# Nanobody substitutions against a GIY-YIG nuclease family protein

The target was a GIY-YIG nuclease family protein from Bacteroidota, possibly a single domain of it.

Target sequence: MEYKVYILWSALLEKYYVGSTQNLEDRFYRHNAGHEKFTSTGKPWVLVWNAVFRTRAEAVQLENKIKKRGIRRYLQDNGISFGK

The binder was a 125-residue nanobody, numbered sequentially rather than by an antibody scheme.

Starting design: QVQLQESGGGLVQAGGSLRLSCAASGRTSSIYFMGWFRKAPGKEREFVAAIIWSGGSIYYADSVKGRFAFSRDNAKNTVYLQMNSLKPEDTAVYYCVAYADTTLTPRQNAVYDYWGQGTQVTVSS

Predicted structure:
Amino acid sequence: MEYKVYILWSALLEKYYVGSTQNLEDRFYRHNAGHEKFTSTGKPWVLVWNAVFRTRAEAVQLENKIKKRGIRRYLQDNGISFGK
Amino acid sequence: QVQLQESGGGLVQAGGSLRLSCAASGRTSSIYFMGWFRKAPGKEREFVAAIIWSGGSIYYADSVKGRFAFSRDNAKNTVYLQMNSLKPEDTAVYYCVAYADTTLTPRQNAVYDYWGQGTQVTVSS
């Protein structure tokens, strides 16, 4: 059983979003179809990073860490150059 | 890994039309987003239009909706921006962008953005 933490980028708003899920493909579709209230105004969303974990607890802990650190700063900490 | 070549910019009178092209080469199989941004002097860069490969949906900024038409040629890894009813406020450098998926480790994926050199569009009144 796998849990994913993922980071999205809104090309329109130039803003990041972080979440976790067991079905990333379905969740990504829902964000871009406007079926998620929090992200519906920022279409199109681009998946810019994801990582896989064994447990829900690990995924939620990382999601919270990323939110506290700041998503762009977290990506920089991990050597991910995205979004000039 | 990915190179983008833009073309089609130039000088045009208000009300006129231009068609921008962007051809992708290199490791293009991992591209899942292509689009256009623009940057005018004294303004922040802004989104213009894009397509996401999955689902094939095309998105436009409100300021260009109804005037610009985005299209894609899958066989050539090329996208186009047909710009009609051009206004002086459309004057900008237009950048093609592509987002490509990369495996960092067996358990991590990241996306890199690739940008063209930009093509100048100037709309005279």

The site on the target centred on a largely hydrophobic strand running from W45 to F53. Around it lay W9, A11, L12 and E14, the loop residues K43 and P44, a helix carrying F28 and N32, and the tail from I80 to K84. The binder's CDR3 ran alongside the strand, while CDR1, CDR2 and the framework covered the neighbouring surface.

Every outcome here rests on predicted structures; both were computed, not measured. Each candidate carried one substitution and was compared with its parent, the best design up to that point.

## 1. D113R

Once D113R was introduced in CDR3, the predicted interaction with the target persisted essentially unaltered. Aspartate had touched target F82 and hydrogen-bonded to the backbone of G83. Arginine lost that bond but lay against both residues, while binder Y32 and I52 gained contacts with the target helix. The charge at 113 seemed to matter little, and the starting design remained the parent.

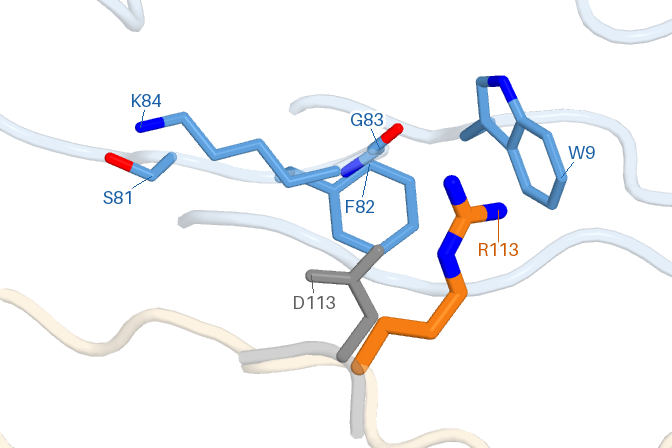
D113R near target F82, G83 and K84, with the old side chain in gray, the new one in orange and target residues in blue. Each close-up shows one of several predicted models, with close polar atoms joined by dashes; some don't hold up in repeat predictions, and the text doesn't count them.

## 2. Y99R

The Y99R mutant, altered in CDR3, was expected to bind far less avidly than the parent. Tyrosine had rested among target W9, V46 and F82, and with arginine no reliable complex could be modelled. This hydrophobic patch probably suited an aromatic ring much better than a charged group that is costly to bury. The substitution was dropped.

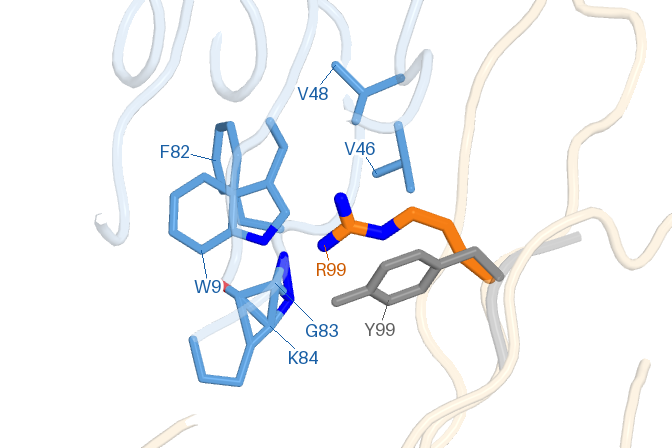
Y99R with target W9, V46 and F82.

## 3. Y59A

Y59A, in CDR2, came out as probably looser than the parent in the prediction and was set aside. The tyrosine had leaned on target K43 and P44, whereas the alanine variant had no dependable placement. Aromatic rings sit well against proline and the aliphatic part of lysine, a surface that a methyl group presumably could not cover.

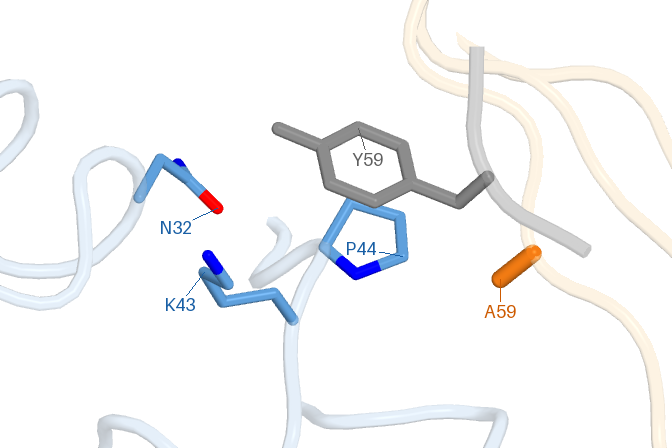
Y59A beside target N32, K43 and P44.

## 4. N109L

The computed outcome of N109L, in CDR3, was no real change in binding. Asparagine and leucine made the same main-chain hydrogen bond with target N50. Such a bond does not directly involve the side chain, which may explain why a nonpolar residue of similar size could stand in. The parent was retained.

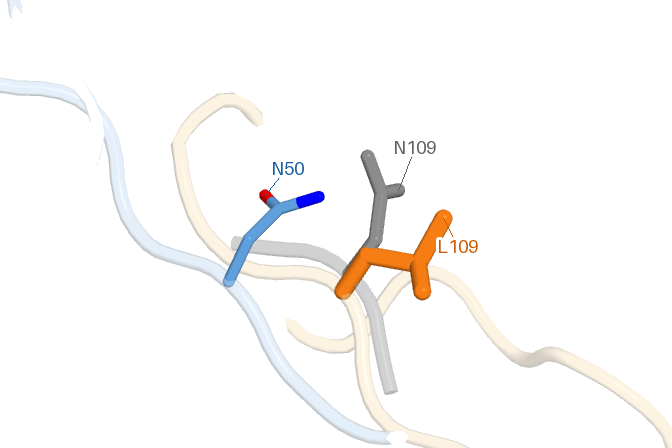
N109L opposite target N50.

## 5. N109W

What N109W did to predicted binding was leave it about where it was. Tryptophan kept the main-chain bond with target N50 and also spread across L47, V48, W49 and N50. That extra contact brought no evident benefit, a reminder that touching more of a target need not improve a design. Asparagine stayed.

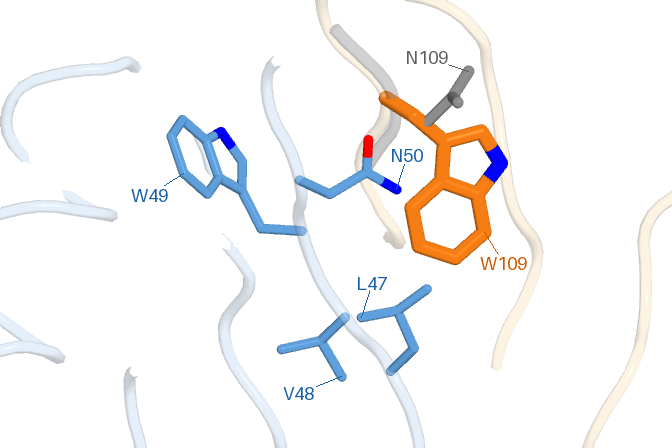
N109W along target L47, V48, W49 and N50.

## 6. V111Y

The V111Y variant, also in CDR3, was predicted to associate more readily than the parent. Valine had contacted target V48 and F82, pairing with V48 through the backbone. Tyrosine kept that pairing, gave up F82, lay along L47, V48 and W49, and hydrogen-bonded to N50. Binder I52 also reached target F28 and N32. Adding a polar bond to the strand plausibly helped, and this candidate became the parent.

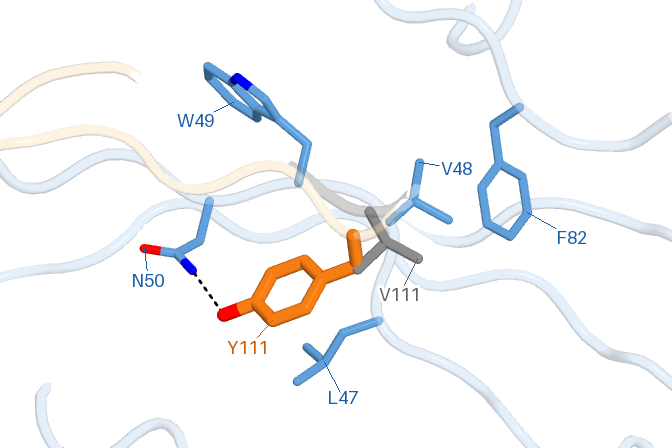
V111Y with target L47 to N50 and F82.

## 7. I52Q

With I52Q introduced in CDR2, the modelled interaction was much the same as before. Isoleucine had sat against target F28 and N32. Glutamine only grazed them, but binder F33 picked up a contact with F28, perhaps offsetting the difference. The substitution was not carried forward.

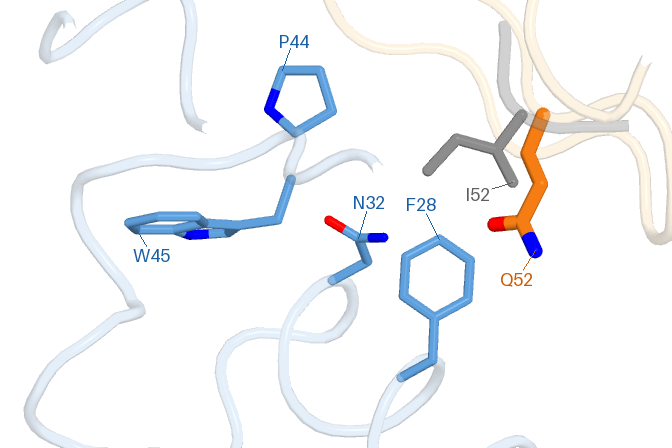
I52Q near target F28, N32, P44 and W45.

## 8. N109S

The N109S mutant was expected to bind less avidly than the parent and was discarded. Serine preserved the main-chain bond with target N50, but neighbouring binder Q108 lost its hydrogen bond to target W49. Since leucine and tryptophan had been tolerated, albeit in an earlier parent, a side chain this small may have supported the local CDR3 shape less well.

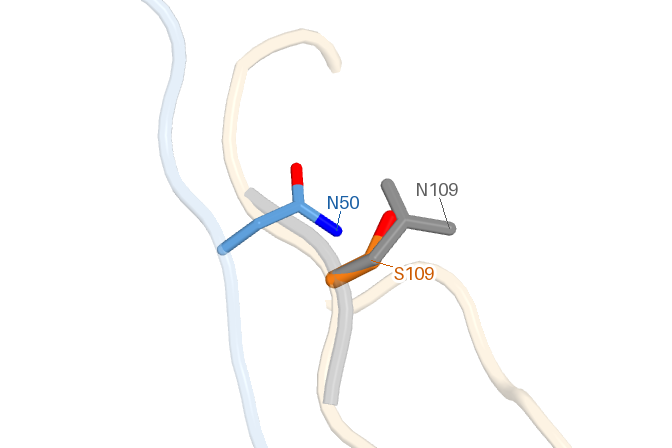
N109S opposite target N50.

## 9. A110V

A110V, in CDR3, emerged from the prediction as probably tighter than the parent. Alanine and valine both touched target I80, so the contacts alone did not explain the gain. Valine may have filled the space beside that hydrophobic residue more fully, and its branched side chain tends to favor an extended backbone. The new parent carried V110 and Y111.

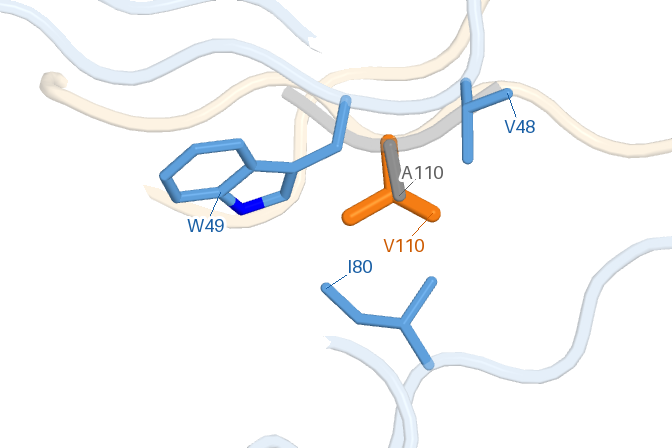
A110V among target V48, W49 and I80.

## 10. F33Y

The computed outcome of F33Y, in CDR1, was a loss of binding. Phenylalanine had bridged target P44 and V46, whereas tyrosine held only V46. Binder Y32 lost target V46, and binder F37 lost target W9. The salt bridge from binder R45 to target E14 also broke, and binder E44 came close to that like-charged glutamate. The added hydroxyl may have shifted the fit on this nonpolar surface, and F33 was kept.

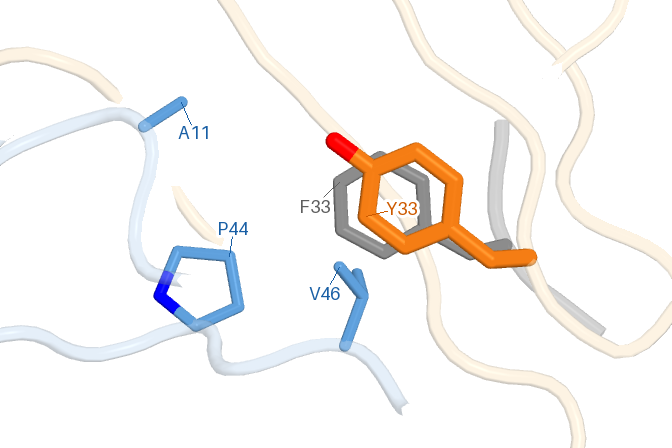
F33Y with target A11, P44 and V46.

## 11. F33V

What F33V did to predicted binding was weaken it. Valine likewise kept target V46 but not P44. Again binder Y32 parted from V46 and binder R45 from target E14, although binder Y59 gained a contact with target N32. With both a smaller and a more polar residue faring worse, phenylalanine's size and nonpolar ring appeared to matter together. It stayed in place.

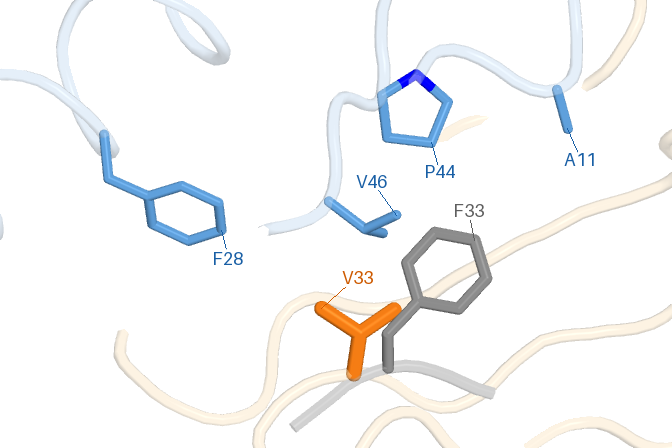
F33V with target F28, P44 and V46.

## 12. Y59R

The Y59R variant was predicted to associate far less readily than the parent. By now the tyrosine hydrogen-bonded to the backbone of target N32 as well as resting on K43 and P44. Arginine yielded no trustworthy model of the complex. Like alanine it lacked the aromatic ring, and its positive charge near K43 may have added a penalty. Y59 was retained.

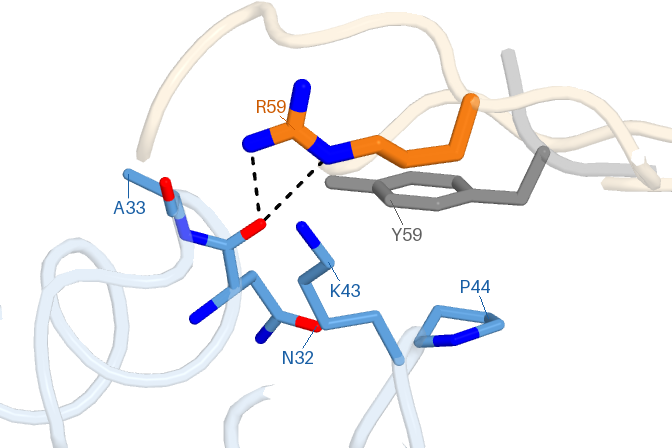
Y59R near target N32, A33, K43 and P44.

## 13. Y111T

Once Y111T was introduced, the predicted interaction strengthened greatly. Threonine gave up tyrosine's contact with target W49 and its bond to N50, but kept the main-chain pairing with V48. It nestled against V46, V48 and F82 and hydrogen-bonded to the backbone of L47. Binder V110 gained target W49 and binder Y59 gained contact with target N32, while binder Y32 lost target V46.

Threonine resembles the original valine in shape but, like tyrosine, carries a hydroxyl. It probably combined the compact fit of one with the polar bonding of the other. This candidate became the parent.

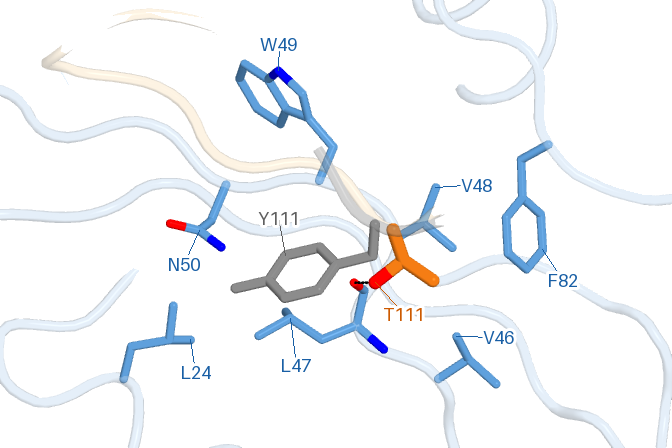
Y111T with target V46 to N50 and F82.

## 14. Y32D

The Y32D mutant, altered in CDR1, was expected to bind far less avidly than the parent. Tyrosine had touched target F28 and hydrogen-bonded to the backbone of L47, while aspartate made no lasting contact. Binder F33 and D113 gained target A11 and F82, respectively, but binder I52 and Y59 lost contact with target N32, and binder Q108 lost its bond to target W49. Aspartate was probably too short and too charged for this spot, and it was dropped.

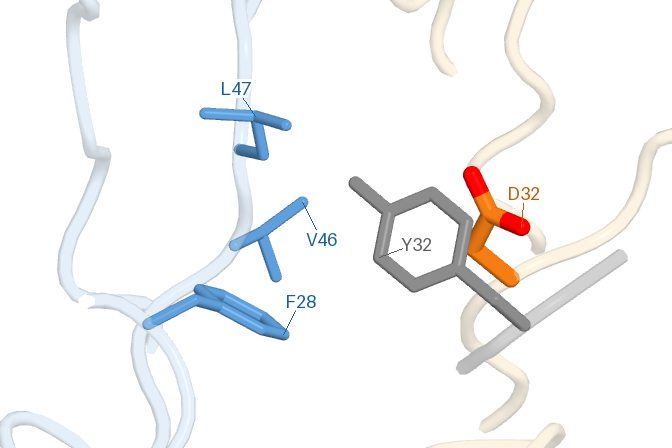
Y32D near target F28, V46 and L47.

## 15. Y32A

Y32A registered in the prediction as probably much looser than the parent and was not kept. Alanine also failed to engage the target consistently. Binder Y99 gained target W9, but binder Y59, R107 and T111 lost packing against target N32, V52 and V46, respectively. As alanine carries no charge, losing tyrosine's reach and contacts seemed sufficient to do the damage.

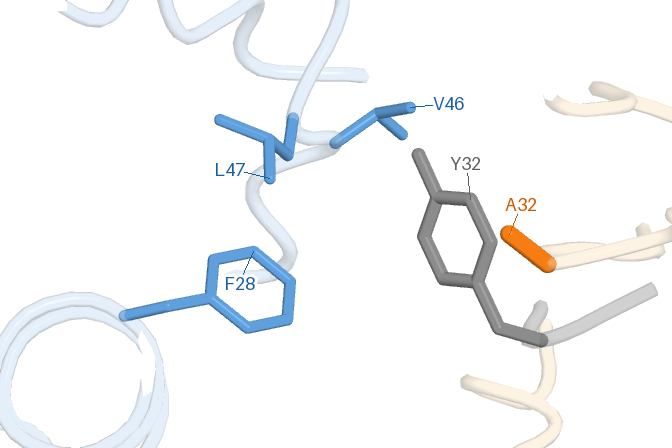
Y32A near target F28, V46 and L47.

## 16. Y32F

The computed outcome of Y32F was a large loss of binding, and the parent stood. Phenylalanine kept the ring that had met target F28, yet no convincing bound arrangement emerged. Because only the hydroxyl was removed, the hydrogen bond to the target L47 backbone was probably central. That reading also fitted the aspartate and alanine results.

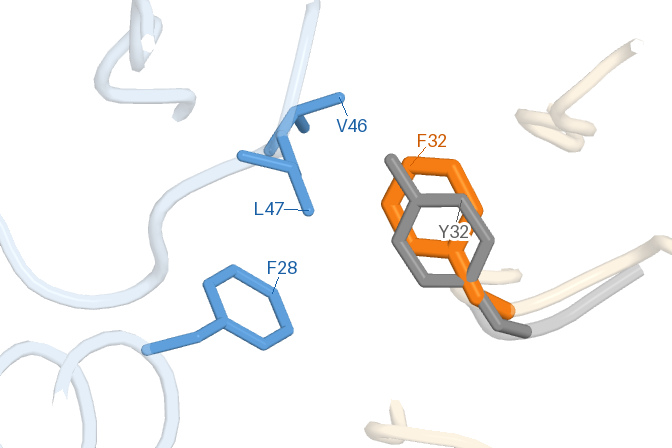
Y32F laid onto the parent's pose, with target F28, V46 and L47.

## 17. I52Y

What I52Y did to predicted binding was reduce it. In this parent, isoleucine touched target N32, whereas tyrosine met F28 instead. An aromatic partner might seem attractive for F28, but the bulky ring may have fitted poorly beside the helix. Isoleucine was retained.

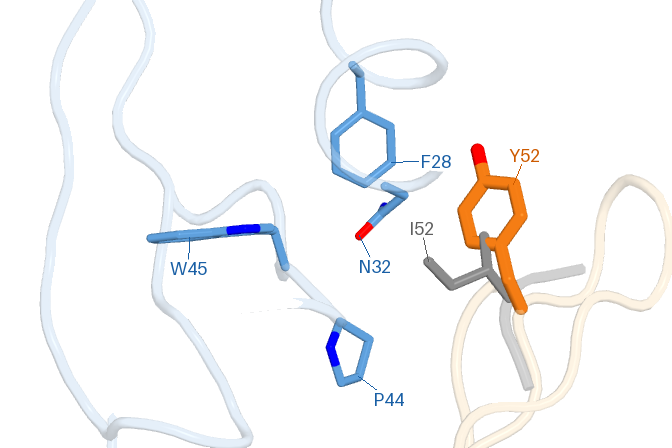
I52Y near target F28, N32, P44 and W45.

## 18. I52V

The I52V variant was predicted to associate far less readily than the parent and was set aside. Binder residue 52 again traded target N32 for F28. The contacts did not explain so large an effect from removing one carbon. Glutamine had been tolerated in an earlier parent while scarcely touching either residue, so a need for intermediate length was only a tentative inference.

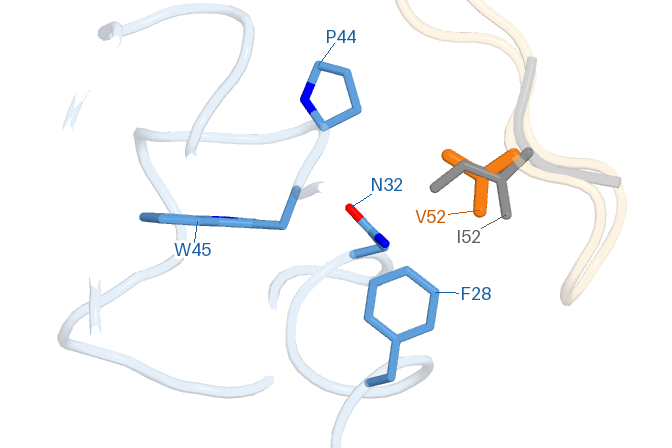
I52V near target F28, N32, P44 and W45.

## The best design

The best design was candidate 13, which differed from the start by A110V and V111T, the latter reached by way of tyrosine. It was predicted to bind far better than the starting design, and its interface was modelled with confidence.

Final design: QVQLQESGGGLVQAGGSLRLSCAASGRTSSIYFMGWFRKAPGKEREFVAAIIWSGGSIYYADSVKGRFAFSRDNAKNTVYLQMNSLKPEDTAVYYCVAYADTTLTPRQNVTYDYWGQGTQVTVSS

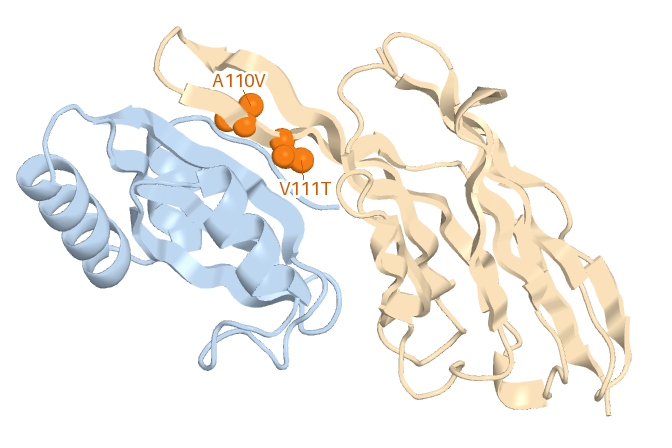
The whole final complex, with the target in pale blue, the binder in pale orange and the side chains at A110V and V111T as orange spheres.

## What the predictions favored

The predictions favored a CDR3 paired through its backbone with the target strand, with binder R107, N109 and T111 opposite target V52, N50 and V48. Position 111 did best with compact threonine, which met hydrophobic side chains while bonding to the target L47 backbone. Position 110 preferred valine to alanine beside target I80 and W49.

Around that core, the models favored keeping the binder's aromatic residues: Y32 with its hydroxyl for the target L47 backbone, F33 for P44 and V46, Y59 for N32, K43 and P44, and Y99 for V46 and F82. Framework residues F37, F47 and W115, and the salt bridge from binder R45 to target E14, completed the interface, though none was tested by substitution.

Binder position 113 tolerated a charge reversal, and 109 tolerated leucine or tryptophan, without predicted gain. The predictions argued against arginine at 59 or 99, alanine at 59, serine at 109, tyrosine or valine at 33 or 52, and every replacement tried for Y32.